# A nanobody against an archaeal cofactor biosynthesis protein, change by change

A lysine on a loop is the landmark of this site, which also takes in neighbouring strands and part of a helix. The target is a dinitrogenase iron-molybdenum cofactor biosynthesis domain-containing protein from Thermoprotei, possibly just one domain of it, and the binder is a 113-residue nanobody. Every structure and outcome here is a model's informed guess, not a measurement.

Target sequence: MKVAAPVAKRGKELLLFPHFGRAPYFAFAEVEEGKVISVEVVENSYKEHEHGRGGGVLGLILSRKPECLVALGMGERAFEQLAEEGVKVYFYPSKEGEMPPFEQAIEAVVSGKLKEATEAVEAEEEHRGHHNRNEE

Starting nanobody: QVQLQESGGGLVQPGGSLRLSCAASGTTDNSYLMGWYRQAPGKERELVASIFSGRTTDYAESVEGRFTISRDNVKNTLYLQMNSLKPEDTAMYYCRDATTNSWGQGTQVTVSS

A model of the two together, with the target as the first chain:
């Protein structure tokens, strides 16, 4: 099973990064029988050049064929695109300003402590579904 | 590229102890997952212990409670403390960087009564 996540680096630690599309890196872990047996860390060259970049962050993720992705949040469009491509999305609970270790998020997914998400966590609060006619 | 060199193997009596070391050199900044594997004659190579980000450890059931993996991120050295050794632990032991899929050349451990 391959688990992806948006991450930042802190020394030898990989930490979940809160802004999905602006994450400096994406990590991809192979898990066999509940054990992480390899990990790839890929720089996100799209963190500053979104829109119209031929696949962007989604293409980076999908080219590695992850079965699941765990994040602190993501926009509704990113969530829907990952789900349409068959990627199971999980949201790891955290306090504001926290960046939990990637391996704790992997364990939570693998052990079944997290449930597969059915909707985005941050998309609507990030202005994608806001009304714009409240002056009427 | 990461280069890995194991040391600390040898001949030991049952019940004895050894500490294996794996010195890493080269581009070690991205070594997030490391482990020890072993291969006995006529058997497949198996994972003995792993350490993720210097904190999260995992062990083969056959060695749990007897072996301890640890890592010195300043020296870029991975350790395996092996206690209460049994003849069944006799094998070539390999260090692996599972981020770069790099392997050492191995160090022989022989536990002989």
């Amino acid at each position: 099973m391959k688990v992806a996540a948006p991450v930042a680096k802190r020394g030898k630690e990989l930490l979940l990064f809160p802004h999905f599309g602006r994450a400096p890196y994406f990590a991809f872990a192979e898990v066999e029988e509940g054990k992480v047996i390899s990990v790839e860390v890929v720089e996100n060259s799209y963190k500053e050049h979104e829109h119209g970049r031929g696949g962007g962050v989604l293409g980076l993720i999908l080219s590695r064929k992850p079965e699941c992705l765990v994040a602190l949040g993501m926009g509704e469009r990113a969530f829907e695109q990952l789900a349409e491509e068959g990627v199971k999305v999980y949201f790891y609970p955290s306090k504001e300003g926290e960046m939990p270790p990637f391996e704790q998020a992997i364990e939570a997914v693998v052990s079944g402590k997290l449930k597969e998400a059915t909707e985005a966590v941050e998309a609507e609060e990030e202005h994608r579904g806001h009304h714009n006619r409240n002056e009427e | 590229q990461v280069q890995l060199q194991e040391s600390g193997g040898g001949l030991v009596q049952p019940g004895g102890s050894l500490r294996l070391s794996c010195a890493a050199s080269g581009t070690t900044d991205n070594s997030y997952l490391m482990g020890w594997y072993r291969q006995a004659p006529g058997k497949e190579r198996e994972l003995v212990a792993s350490i993720f980000s210097g904190r999260t450890t995992d062990y083969a059931e056959s060695v749990e409670g007897r072996f301890t993996i640890s890592r010195d991120n300043v020296k870029n050295t991975l350790y395996l403390q092996m206690n209460s050794l049994k003849p069944e632990d006799t094998a070539m032991y390999y260090c692996r960087d599972a981020t770069t899929n790099s392997w050492g050349q191995g160090t022989q451990v022989t536990v002989s009564s």

Numbering is sequential along each chain, with no antibody scheme. Initially, the binder's CDR1 loop meets target Lys9, Lys12 and nearby strand residues. CDR2 reaches from target Lys35 to Glu103, and CDR3 hydrogen-bonds to the backbone of target Ile37 and Val39. This design is the first running best.

## 1. R55Y and D58W

These changes leave predicted affinity about the same, and neither is kept. In CDR2, salt bridges to target Glu13 and Lys35 give way to aromatic rings resting against the same residues, and binder Tyr59 loses its backbone hydrogen bond to Lys35. The packing may roughly repay the lost polar contacts.

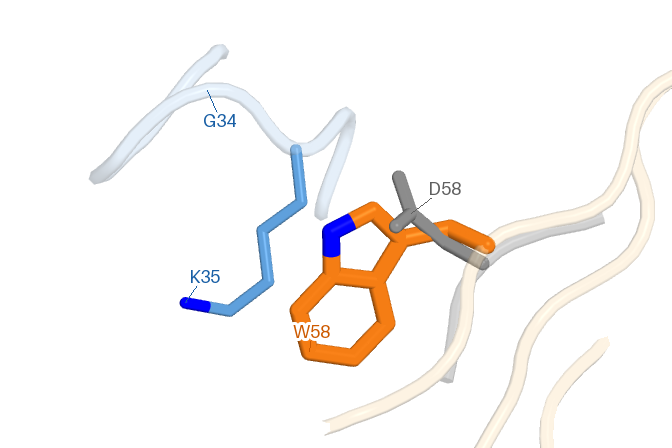
D58W beside target Gly34 and Lys35, with the old side chain gray, the new one orange and the target blue. Each close-up shows one of several predicted models, with close polar atoms joined by dashes; the discussion ignores those that don't recur across predictions.

## 2. D29N and S53T

With D29N and S53T, the binder is predicted to hold less tightly. CDR1 position 29 only grazes target Lys12 either way. In CDR2, Thr53 keeps serine's hydrogen bond to the Lys12 backbone and now presses against that residue. Binder Asn73 and Asn76 gain bonds to the lysine, but Thr28 loses its own and Thr56 loses one to target Glu103. The extra methyl may displace its neighbours.

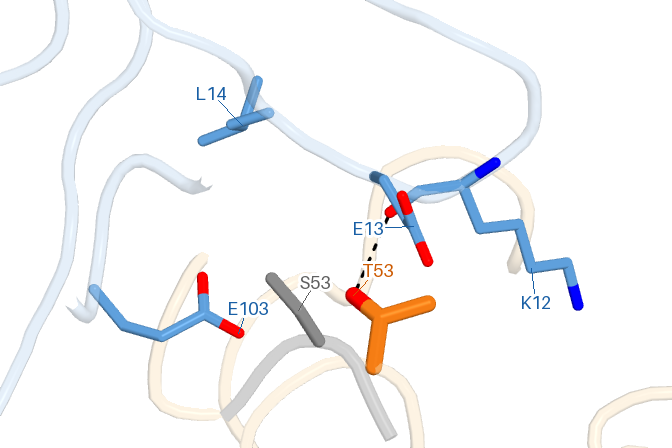
S53T with target Lys12, Glu13, Leu14 and Glu103.

## 3. Y32I and L33M

The modelled interaction suffers in this CDR1 mutant. Binder Met33 covers the same residues as leucine did. Ile32 reaches target Val39 but gives up tyrosine's contacts with Lys9 and Val41, suggesting that a short, branched side chain cannot span this patch as a ring does.

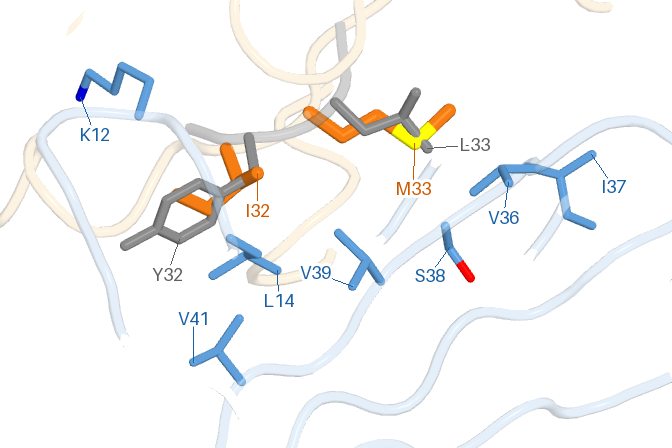
Y32I and L33M with target Lys12, Leu14, Val36 to Val39, and Val41.

## 4. S53G and A98G

With these changes, the complex is expected to form more readily, and the mutant becomes the running best. Binder Gly53 gives up the hydrogen bond to target Lys12, while Gly98 in CDR3 keeps its backbone pairing with target Val39. Binder Phe52 trades target Leu14 for Ile106, and Arg96 gains a bond to target Ser38, though Asp58 loses its salt bridge. Removing side chains may let the loops settle closer, but the two changes cannot be separated.

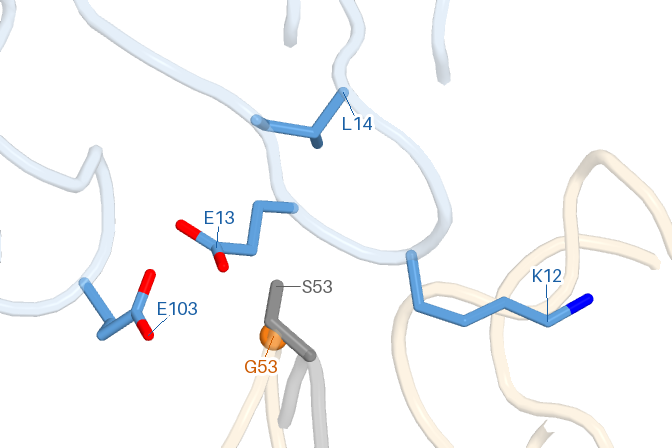
S53G with target Lys12, Glu13, Leu14 and Glu103.

## 5. N30S and L33I

Following N30S and L33I, predicted binding is essentially unaltered, so the running best stands. In CDR1, Ser30 loses asparagine's hydrogen bond to target Lys9, while Ile33 adds target Val39 to leucine's contacts. A small loss and a small gain may cancel.

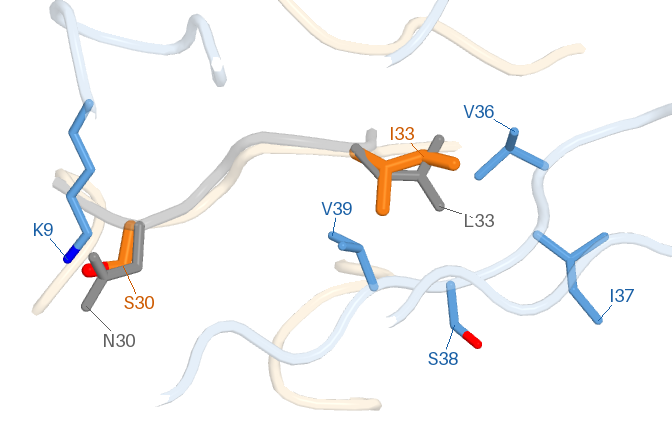
N30S and L33I with target Lys9 and Val36 to Val39.

## 6. S31T and Y32F

The computed effect of S31T and Y32F is an increase in binding, and both join the running best. Binder Thr31 hydrogen-bonds to target Lys12, which serine only brushed. Phe32 loses the hydrogen bond to target Lys9 but retains the ring's packing and adds Glu13. The tyrosine hydroxyl therefore looks dispensable, though either change could supply the gain.

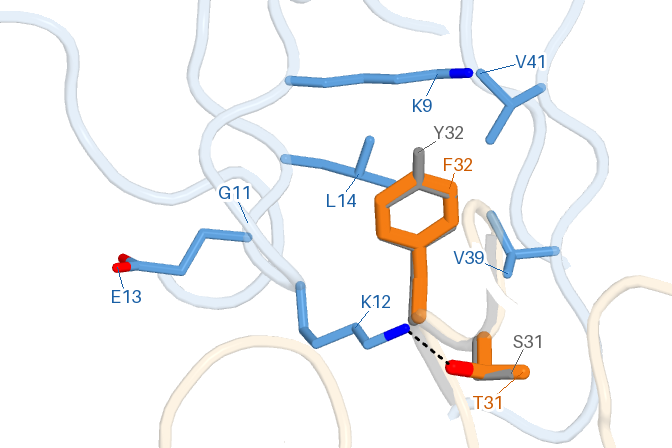
S31T and Y32F with target Lys9, Lys12, Glu13, Leu14 and Val41.

## 7. F52L and G98Q

These changes lower predicted affinity sharply. Previously, binder Phe52 lay against target Val36, Glu103 and Ile106, and Gly98 paired with target Val39. The mutant cannot be placed reliably on the target, so there are no new contacts to explain the drop.

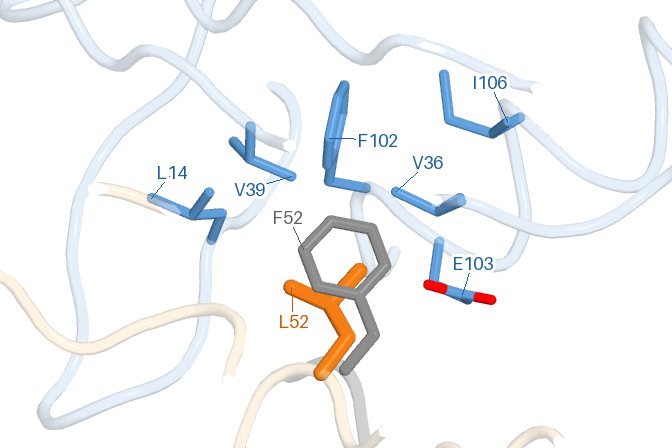
F52L with target Val36, Phe102, Glu103 and Ile106.

## 8. T28Q and F52R

With T28Q and F52R, the modelled binder holds far less tightly. CDR1 position 28 loses its backbone bond to target Lys12. Binder Arg52 forms a salt bridge with target Glu107 but leaves Glu103 and Ile106, and binder Phe32 slips off much of its patch. A new charge pair seems a poor exchange for this packing.

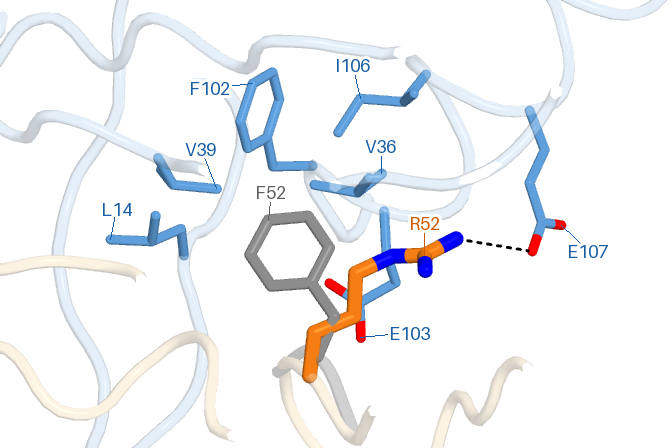
F52R with target Val36, Glu103, Ile106 and Glu107.

## 9. F52H and Y59D

The predicted interaction weakens in this CDR2 mutant. Binder His52, smaller and more polar than phenylalanine, still meets target Val36 and Glu103 but misses Ile106. Binder Asp59 lacks tyrosine's backbone bond to target Lys35. Either loss could matter.

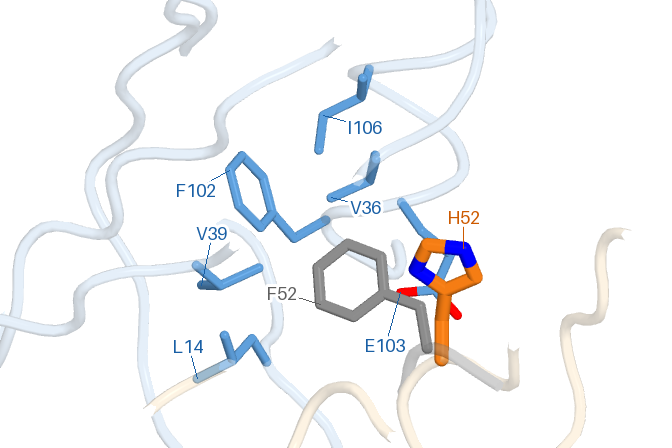
F52H with target Val36, Glu103 and Ile106.

## 10. G53T and R96Y

After these changes, the complex is expected to form much less readily. Tyr96 in CDR3 preserves the bond to the backbone of target Ile37. Binder Thr53 again bonds to and leans on target Lys12, while Thr31 loses its bond to that lysine and Phe52 loses target Ile106. This echoes mutant 2 and suggests crowding at position 53, although replacing the arginine may also cost something.

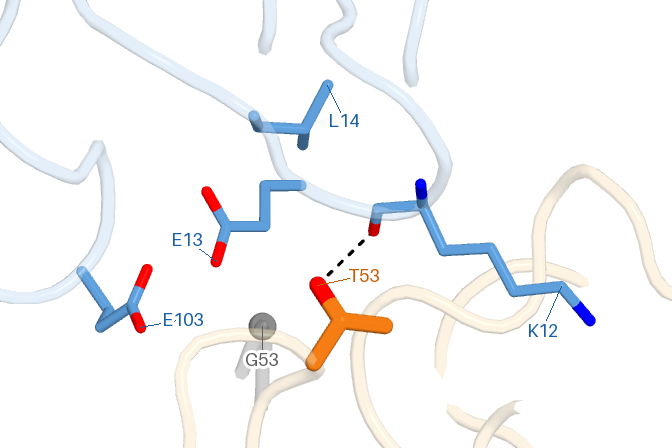
G53T with target Lys12, Glu13, Leu14 and Glu103.

## 11. N30G and G98A

Following N30G and G98A, computed binding is reduced. Binder Gly30 has no side chain to bond with target Lys9, whereas Ala98 keeps the backbone pairing with target Val39. Binder Asp58 regains its salt bridge, apparently too little to offset the lost bond, the added methyl or both.

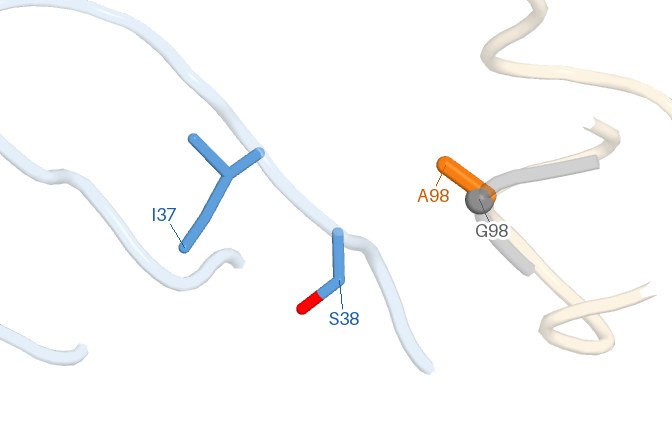
G98A with target Ile37 and Ser38.

## 12. F32G and F52Y

The prediction for F32G and F52Y is a large decrease in binding. No trustworthy arrangement of the complex emerges, so contacts cannot tell us why. Glycine removes the CDR1 ring that covered target Leu14 and Val41, a plausible cause, and Tyr52 cannot be judged separately.

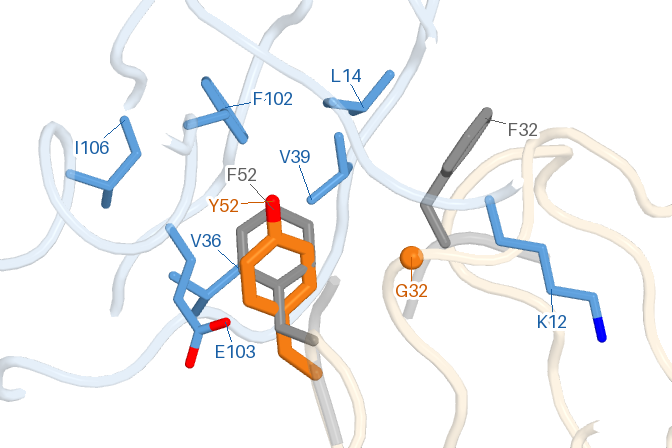
F32G and F52Y with target Lys12, Leu14, Val36, Val41 and Ile106.

## 13. Y59F and G98S

This pair greatly lowers predicted affinity. Binder Phe59 loses the backbone bond to target Lys35, and Ser98 loses the one to target Val39. Binder Phe52 also parts from target Ile106. Since side-chain changes here break backbone bonds, the loops have probably shifted.

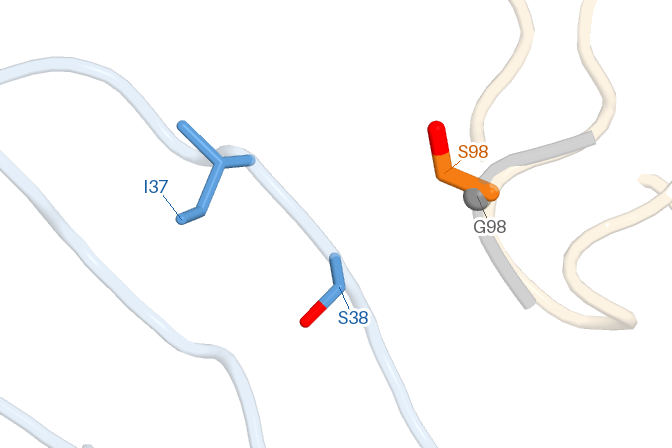
G98S with target Ile37 and Ser38.

## 14. F52W and D58S

With F52W and D58S, the binder is predicted to hold more tightly, giving a new running best. Binder Trp52 keeps target Val36, Glu103 and Ile106 and extends to Phe102, plausibly filling the hydrophobic surface between strand and helix more completely. Binder Ser58 hydrogen-bonds to target Lys35, where aspartate only rested, and framework Asn76 gains a bond to target Lys12. Both changes may contribute.

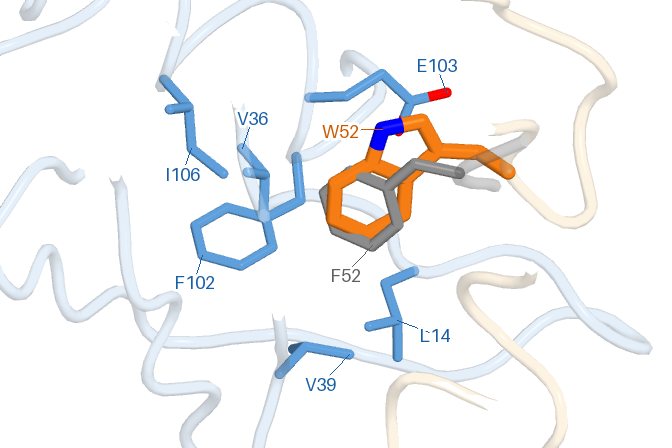
F52W with target Val36, Phe102, Glu103 and Ile106.

## 15. F32Y and W52L

The modelled interaction suffers badly in this mutant. Binder Tyr32 recovers its bond to target Lys9 with the same packing partners, but Leu52 reaches neither Phe102 nor Ile106 on the target helix. The new bonds from binder Ser58 and Asn76 also vanish. Lost helix contact is the likelier cause, though tyrosine may share the blame.

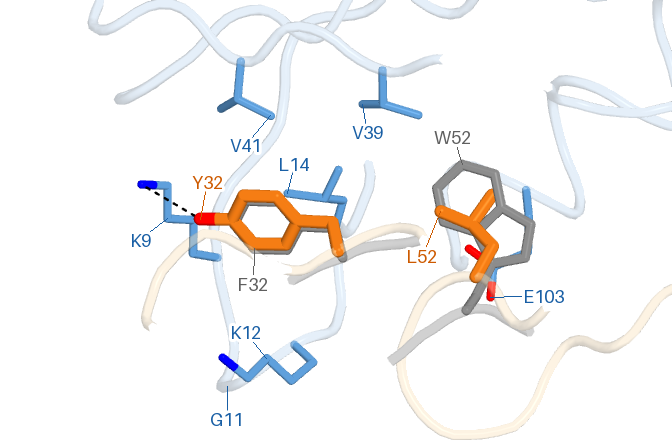
F32Y and W52L with target Lys9, Lys12, Leu14, Val41 and Glu103.

## The resulting design

The best design overall is mutant 14, which carries S31T, Y32F, F52W, S53G, D58S and A98G. It is predicted to bind far better than the start, with a confidently modelled interface.

Final sequence: QVQLQESGGGLVQPGGSLRLSCAASGTTDNTFLMGWYRQAPGKERELVASIWGGRTTSYAESVEGRFTISRDNVKNTLYLQMNSLKPEDTAMYYCRDGTTNSWGQGTQVTVSS

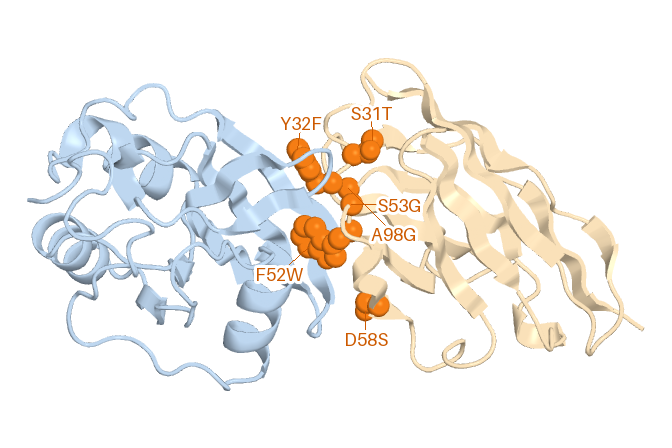
The whole final complex, with the target pale blue, the binder pale orange and side chains that differ from the start as orange spheres.

## What this target wants

The changes came in pairs, so preferences at single positions are inferences. The predictions favor two aromatic anchors on the binder: tryptophan at 52, against target Val36, Phe102, Glu103 and Ile106, and phenylalanine at 32, across target Lys9, Lys12, Leu14 and Val41. They also favor glycine at binder position 53, beside the lysine loop, and at 98, where the backbone pairs with target Val39.

Around these anchors, neutral hydrogen-bonding side chains suit the target's lysines: binder Asn30 for Lys9, Thr31 for Lys12 and Ser58 for Lys35. Binder Thr28, Tyr59 and Arg96 supply further hydrogen bonds and seem worth keeping, while salt bridges appear optional.

The predictions disfavor smaller or charged residues at binder position 52, losing the ring at 32, threonine at 53 and added bulk at 98. Once the binder reaches target Ile106, losing that contact is a recurring sign of weaker predicted binding.